Interviewer: The target is the C-terminal domain of ribosomal protein L7/L12 from Tistrella: MPMIPHHDATTRGLICPTCGWSVVSTALPAVLTDDRPWRLFAAGFPTTDRDRLKALAEVRGSNLVEAAKLVRAMGTGPDTLVFEGRASELVQRMARLRAAGITVATDPGFPHDTPAALAAARRVRVAL

The starting binder is an antibody Fv: VH: EVQLQESGPSLVKPSQTLSLTCSVTGVEASHYRLNWIRKFPGNKFEYMGYIFSARDYYYNPSLKSRISFTRDTSKNQFYLKLNSVTTEDTATYYCAISNLKIWGAGTTVTVSS VL: DVVMTQSPVSLPVSLGDQASISCRSSQSPLDSDGNNYVHWFLQKPGQSPKLLIYKVSNRASGVPDRFSGSGSGTDFTFKISRVEAEDLGVYFCFQNLPDLRTFGGGTKLEIK

The two are predicted to dock like this:
């Protein structure tokens, strides 16, 4: 059941626009309100690794050919930008790349790299 | 294929500003930290720094008062300026990306009267 | 003041010899992730530097297994098990951490 953020003068919460289910809170988790543009960097891997290539393509919203082009010029450490966006979007993409075995980093250090922040972001179906 | 090419003057007079360009082909340069490195006569390398964006860059402390990096993403180009050069700045200058896995061909700059 | 001290400066060899090059860092290049960020490059005459070994002991893609690296703490070693003519040139170590990006002074590998 996809939930989206909403708020009025005194409350903030999540609402399902299809069924009207809502969760109301006066203090949303920080990951949902941090709108600064966070940057996600990834380390290279062999382009023959189709599972990792698929994960990268998903995170970037690209096809496998474009993902492979990027990977060929990636370094041995997490130095290549693969995503930029708000905290709730980035934490989900970090989880996706890590699950595929891709080494990642943020710049600067990402304060929402926690299981709780990931869980909160997943409940609102932010981009990914 | 990813390629980097340095360009600029081969001769600069002391006290002037050295300006170099790194042109990137084969990838969108905005995804990569662009490093500048120089090699002095006698095979001594110095890491000069990197630029990713206006807020994400690094200058070697020995150069920080004289050096600046900029970029133009629409041209896929990066720029180095080194102010107040002396003969000690005579070197071959390189740009590199991908944690120094991919290097340009280098450009030799002589600082001389 | 972070320095990498590389030795020897010149290493004359016969083809087929083993070669050994050392680097010592003035500070540990160990990152909080448990890896030492020490890399080895070769520059042949008229060419750009080529990465051979990264993070102490990992060979870069396409690098023959006669090249190896080892070390810990502040002392790092690069070895060629059997030198071939294509291996001649100048070798450099490099440490790559924030505030610790420095090259060694280079070792010229040349024929006796």
């Amino acid at each position: 059941m996809p939930m989206i953020p909403h708020h009025d003068a005194t409350t903030r919460g999540l609402i399902c626009p299809t069924c009207g289910w809502s969760v109301v809170s006066t203090a949303l988790p920080a990951v949902l309100t941090d709108d600064r543009p966070w940057r996600l960097f990834a380390a290279g891997f062999p382009t023959t690794d189709r599972d990792r290539l698929k994960a990268l393509a998903e995170v970037r919203g690209s096809n496998l050919v474009e993902a492979a082009k990027l990977v060929r010029a990636m370094g041995t450490g997490p130095d290549t930008l693969v995503f930029e966006g708000r905290a709730s979007e980035l934490v989900q993409r970090m989880a996706r790349l890590r699950a595929a075995g891709i080494t990642v980093a943020t710049d600067p250090g990402f304060p929402h790299d926690t299981p709780a922040a990931l869980a909160a972001a997943r409940r609102v179906r932010v981009a990914l | 294929e990813v390629q980097l090419q340095e360009s600029g003057p081969s001769l600069v007079k002391p006290s002037q500003t050295l300006s170099l360009t790194c042109s990137v082909t084969g990838v969108e340069a905005s995804h990569y930290r662009l490093n500048w490195i120089r090699k002095f006569p006698g095979n001594k390398f110095e890491y000069m720094g990197y630029i990713f964006s206006a807020r994400d860059y690094y200058y070697n402390p020995s150069l920080k008062s004289r050096i600046s990096f900029t970029r133009d993403t629409s041209k896929n180009q990066f720029y180095l300026k080194l102010n107040s050069v002396t003969t000690e700045d005579t070197a071959t200058y390189y740009c590199a990306i991908s944690n120094l896995k991919i290097w340009g061909a280098g450009t030799t700059v002589t600082v001389s009267s | 003041d972070v320095v990498m001290t590389q030795s020897p400066v010149s290493l004359p060899v016969s083809l087929g010899d083993q070669a050994s090059i050392s680097c010592r860092s003035s500070q540990s290049p160990l990152d909080s992730d448990g890896n030492n960020y020490v890399h080895w490059f070769l520059q042949k005459p008229g060419q750009s530097p080529k990465l051979l070994i990264y993070k102490v002991s990992n060979r870069a893609s396409g690098v023959p297994d006669r090249f190896s690296g080892s070390g810990s703490g502040t002392d790092f070693t690069f070895k060629i098990s059997r030198v071939e003519a294509e291996d001649l040139g100048v070798y450099f170590c490099f440490q790559n951490l924030p505030d610790l990006r420095t090259f060694g002074g280079g070792t010229k590998l040349e024929i006796k």

Where does it sit?

Designer: On a surface made of helix, strand and loop. All structures and binding changes here are computational predictions, not observations. HC and LC mark the antibody's heavy and light chains, each numbered sequentially, and residues without those labels are the target's.

Interviewer: The first trial pairs HC Y32V with HC N99Y. What happens?

Designer: Computed binding goes down sharply. HC Tyr32 lies against Leu70, Ala73 and Thr80, while HC Asn99 hydrogen-bonds to Asp79 and the backbone of Thr76 and Gly77. The variant cannot be placed reliably, so its contacts are unknown. The start remains the reference, meaning the best design so far.

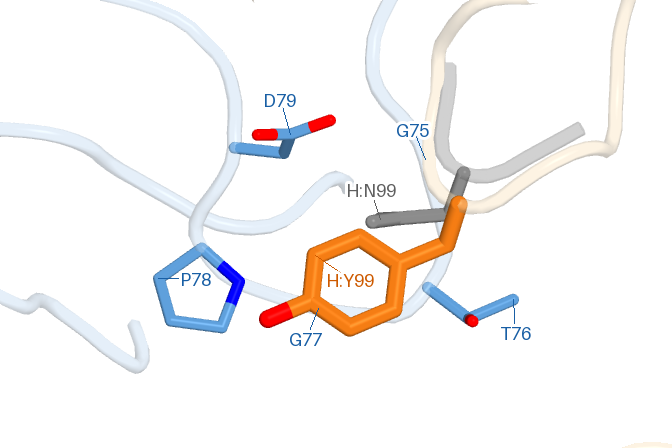
HC N99Y near target Thr76, Gly77 and Asp79, with the old side chain gray, the new one orange and target residues blue. Here and below, any dashes link polar atoms that lie close in one sampled model; the description keeps to bonds found in a majority of the models.

Interviewer: What about HC R33W with HC S98Y?

Designer: Predicted binding is greatly reduced, and no dependable structure emerges. Tryptophan cannot keep HC Arg33's salt bridges to Asp79 and Asp107, and tyrosine may be too large where HC Ser98 hydrogen-bonds to Ala73's backbone.

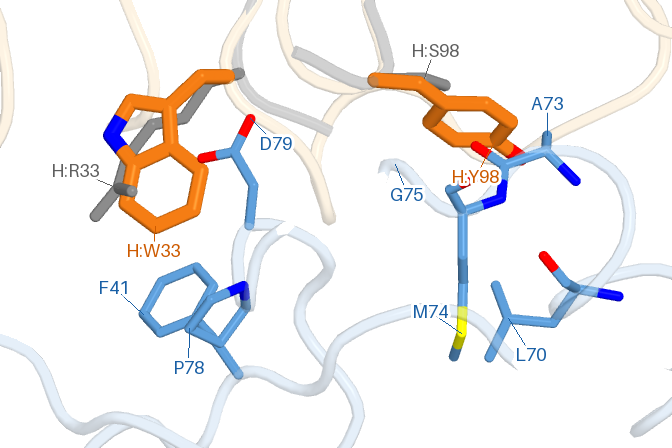
HC R33W and HC S98Y, overlaid on the earlier pose, near target Phe41, Ala73 and Asp79.

Interviewer: And HC Y32T with LC Y54L?

Designer: There is a large drop in computed binding. Two aromatic rings go, one against the target helix and one, in the LC framework, against Thr76. Lost packing is plausible, but the new geometry is uncertain.

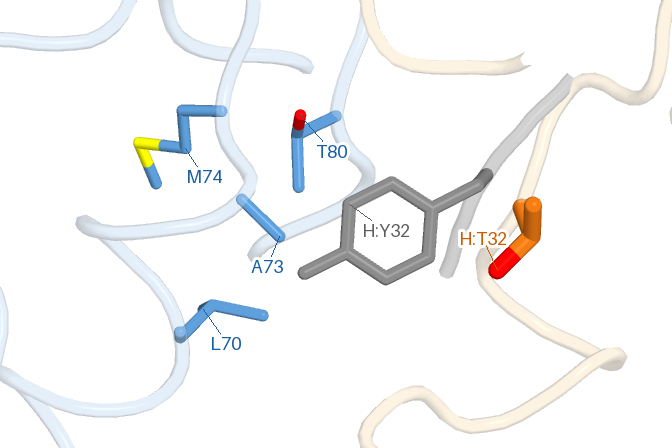
HC Y32T, overlaid on the earlier pose, near target Leu70, Ala73 and Thr80.

Interviewer: How do HC Y32W and HC S98G fare?

Designer: Computed binding goes far down, with no trustworthy placement. Tryptophan might crowd the helix, while glycine removes the hydroxyl that reaches Ala73. Either could be responsible.

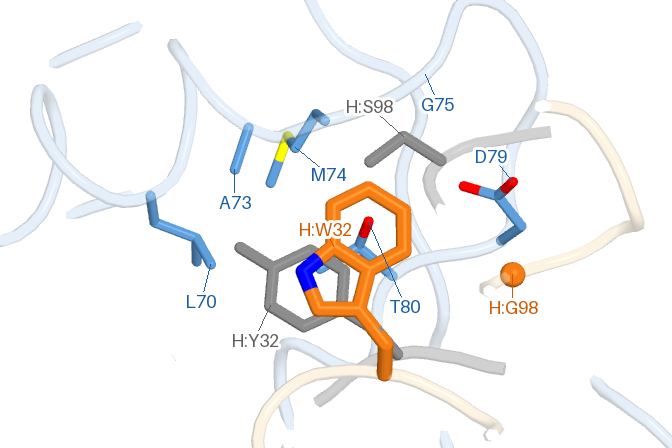
HC Y32W and HC S98G beside target Leu70, Ala73 and Thr80.

Interviewer: What do HC H31Y and HC N99T do?

Designer: Predicted binding is improved, and both changes enter the reference. In CDR-H1, HC Tyr31 keeps the backbone pairing with Leu81 and the contact with Leu70, trading histidine's side-chain hydrogen bond for packing against Arg60 and Leu81. In CDR-H3, HC Thr99 gives up the Gly77 bond but meets Gly75 and adds a bond from its own backbone to Asp79. Either change may improve the fit.

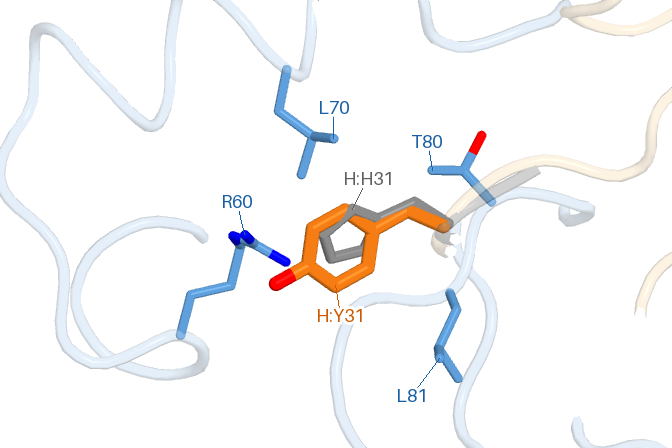
HC H31Y among target Arg60, Leu70 and Leu81.

Interviewer: From there, HC Y31F and HC I102P?

Designer: They greatly reduce predicted binding, leaving the pose unresolved. HC Tyr31 loses its hydroxyl, and proline may distort CDR-H3 where HC Ile102 rests against Ala73.

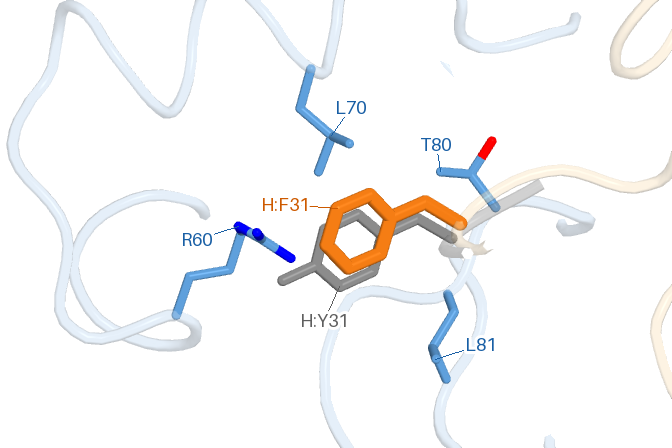
HC Y31F near target Arg60, Leu70 and Leu81.

Interviewer: What about HC F52H with HC I102W?

Designer: Computed binding goes down a long way. In CDR-H2, histidine keeps phenylalanine's contacts with Phe41 and Leu81 but loses Arg39. HC Trp102, despite its size, only grazes Arg72 and Ala73. Although HC Asp56 now meets Arg39, HC Tyr31 loses its Leu81 packing and HC Lys101 its bond to Met74, suggesting a wider disturbance.

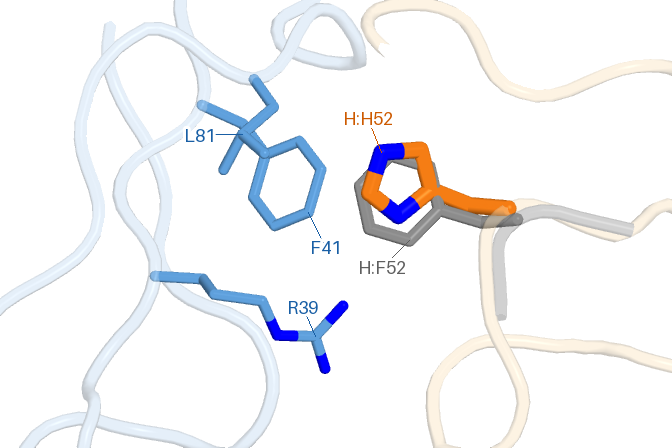
HC F52H beside target Arg39, Phe41 and Leu81.

Interviewer: And HC Y31E with HC S98Q?

Designer: Predicted binding is much reduced. Glutamate puts a charge where a ring covers two target leucines, and glutamine may not fit serine's space beside Ala73. Without a reliable structure, both explanations are tentative.

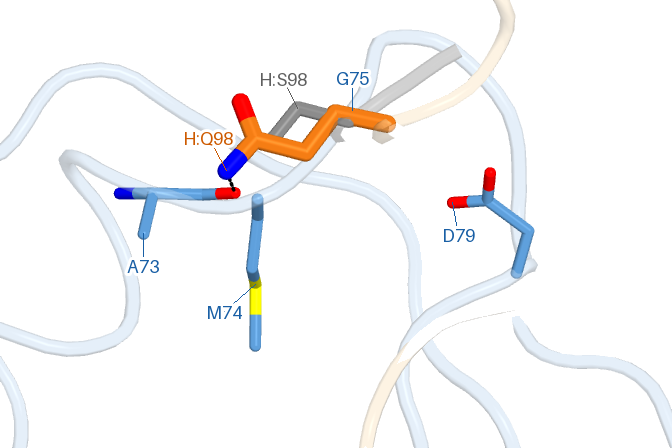
HC S98Q near target Ala73, Met74 and Gly75.

Interviewer: What follows from HC Y32Q and HC T99I?

Designer: A steep fall in computed binding, with no settled pose. The ring against the helix is gone, and isoleucine, though branched like threonine, has no hydroxyl to offer the polar groups around Thr76 and Asp79.

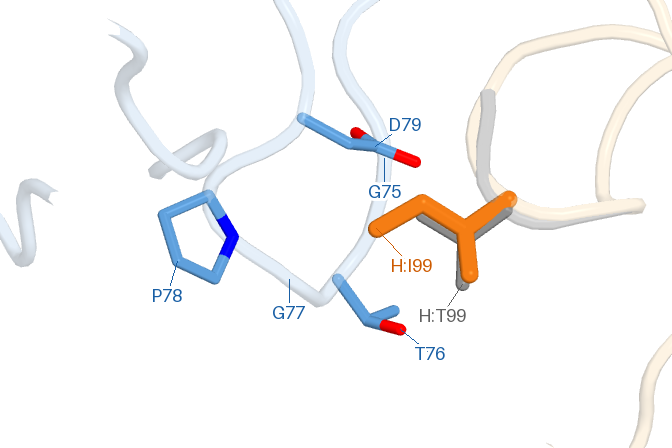
HC T99I, overlaid on the earlier pose, near target Gly75, Thr76 and Asp79.

Interviewer: How about HC Y32F with HC R33H?

Designer: Computed binding goes up greatly, making this the reference. HC Phe32 loses the hydrogen bond to Leu70 but still covers Leu70, Ala73 and Thr80. HC Arg33, by now making only its Asp107 salt bridge, gives way to a histidine that nestles against Phe41 and Asp79 and bonds to Asp79's backbone. HC Tyr31 loses its Leu70 contact. Close packing may be worth more here than a salt bridge, though the two changes cannot be separated.

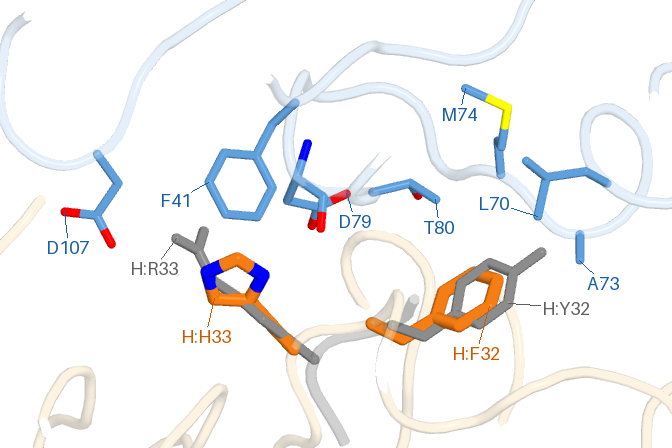
HC Y32F and HC R33H with target Phe41, Leu70, Asp79 and Asp107.

Interviewer: What happens with HC Y31Q and HC F52Y?

Designer: Predicted binding is reduced. Glutamine adds a hydrogen bond to Leu81's backbone, but HC Tyr52 lacks the former Leu81 contact, and HC Phe32 loses Leu70. The extra bond apparently does not repay the lost hydrophobic packing.

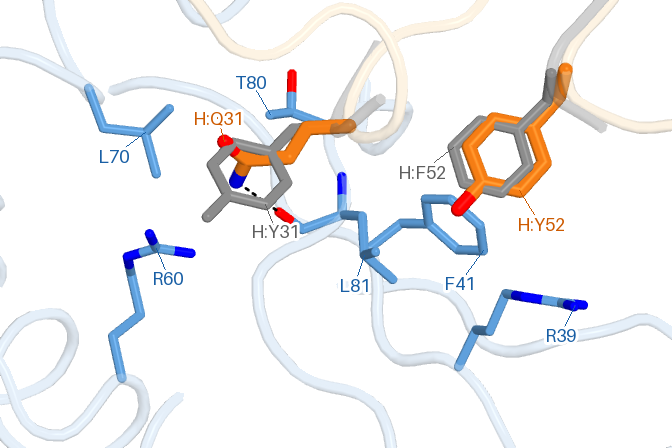
HC Y31Q and HC F52Y near target Phe41, Leu70 and Leu81.

Interviewer: And HC Y31H with HC D56E?

Designer: Computed binding goes down. Histidine preserves the Leu81 contacts, but HC Phe32 again loses Leu70. Glutamate keeps a negative charge near Asp107 and now touches it, which may add repulsion.

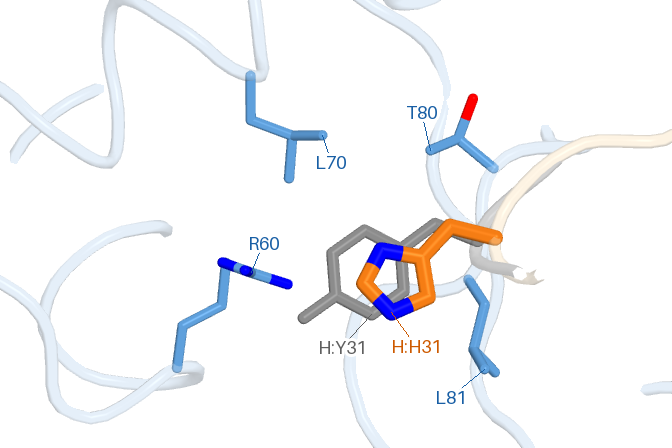
HC Y31H beside target Leu70, Thr80 and Leu81.

Interviewer: What do HC F32M and HC F52L give?

Designer: Strongly reduced predicted binding. Methionine misses Leu70, and leucine holds only Phe41, losing Arg39 and Leu81. HC Tyr31's packing on Leu81 and HC Lys101's bond to Arg72 also go, and new contacts from HC Val27 and HC Asp56 do not compensate. Flat rings probably cover these patches better.

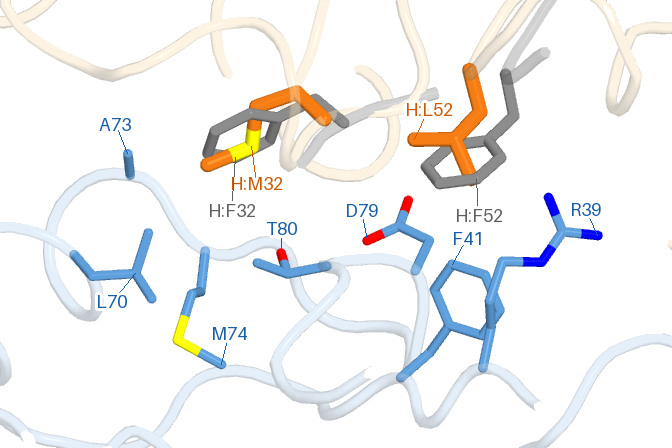
HC F32M and HC F52L with target Arg39, Phe41, Leu70 and Ala73.

Interviewer: How do HC F52V and HC K101F fare?

Designer: Computed binding goes down heavily, and the complex cannot be modelled with confidence. Valine is probably too short to replace the ring, while phenylalanine cannot make lysine's hydrogen bonds to the Arg72 and Met74 backbone.

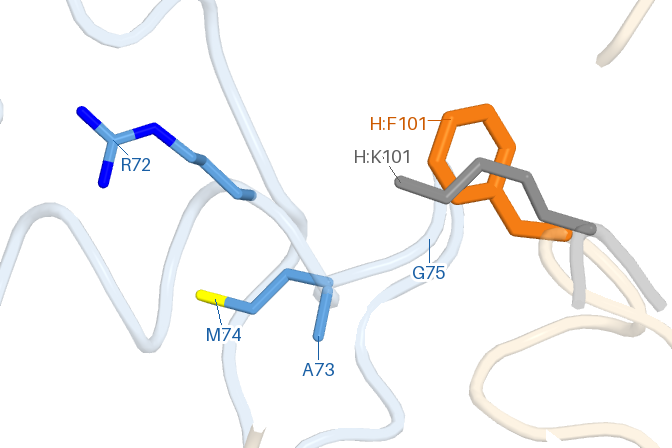
HC K101F near target Arg72, Ala73 and Met74.

Interviewer: What about HC T99S with LC Y54T?

Designer: Predicted binding is reduced. Serine retains threonine's hydrogen bonds, and LC Thr54 still touches Thr76. Both side chains are smaller, but the contacts do not explain the loss.

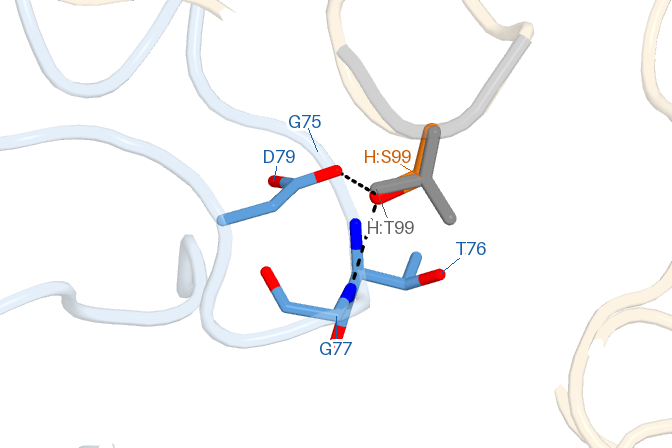
HC T99S beside target Gly75, Thr76, Gly77 and Asp79.

Interviewer: And HC D56S with LC A60Y?

Designer: Computed binding goes up, and both changes are kept. Neutral serine only brushes Asp107, removing a pairing of like charges. In CDR-L2, tyrosine reaches Thr76, where alanine has no steady contact. Less repulsion, added packing or both could account for the gain.

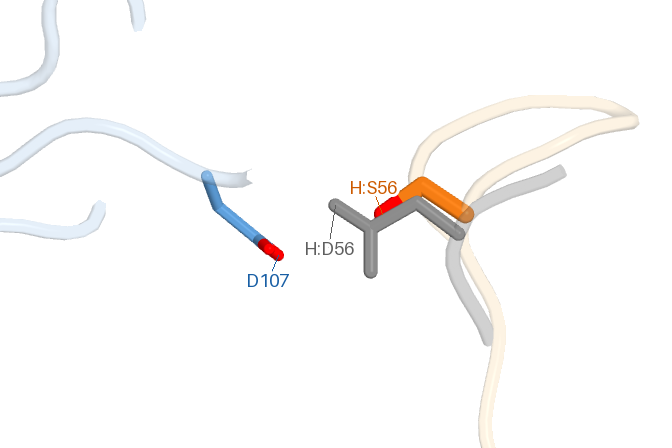
HC D56S beside target Asp107.

Interviewer: Which design comes out best overall?

Designer: That one, carrying HC H31Y, Y32F, R33H, D56S and N99T, plus LC A60Y. Its predicted binding is greatly improved over the start, and its interface is confidently modelled. Its sequence is: VH: EVQLQESGPSLVKPSQTLSLTCSVTGVEASYFHLNWIRKFPGNKFEYMGYIFSARSYYYNPSLKSRISFTRDTSKNQFYLKLNSVTTEDTATYYCAISTLKIWGAGTTVTVSS VL: DVVMTQSPVSLPVSLGDQASISCRSSQSPLDSDGNNYVHWFLQKPGQSPKLLIYKVSNRYSGVPDRFSGSGSGTDFTFKISRVEAEDLGVYFCFQNLPDLRTFGGGTKLEIK

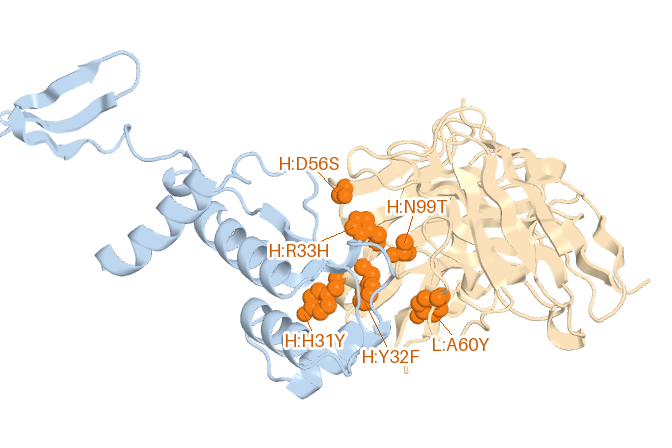
The final complex, with the target pale blue, the binder pale orange and side chains that differ from the start as orange spheres.

Interviewer: So what does this target want from a binder?

Designer: The predictions favor aromatic rings on its helix and strands: HC Tyr31 at Leu81, HC Phe32 across Leu70, Ala73 and Thr80, HC His33 at Phe41 and Asp79, and HC Phe52 over Arg39, Phe41 and Leu81. Along the target backbone from Arg72 to Gly77, they favor hydrogen-bond donors, namely small HC Ser98 and HC Thr99 and the longer HC Lys101, with LC Tyr54 and LC Tyr60 against Thr76.

They disfavor designs that lose the rings at HC 32 or 52, put bulky residues at HC 98 or 99, or leave a negative charge beside Asp107. Because the changes all come in pairs, each single-position preference remains an inference.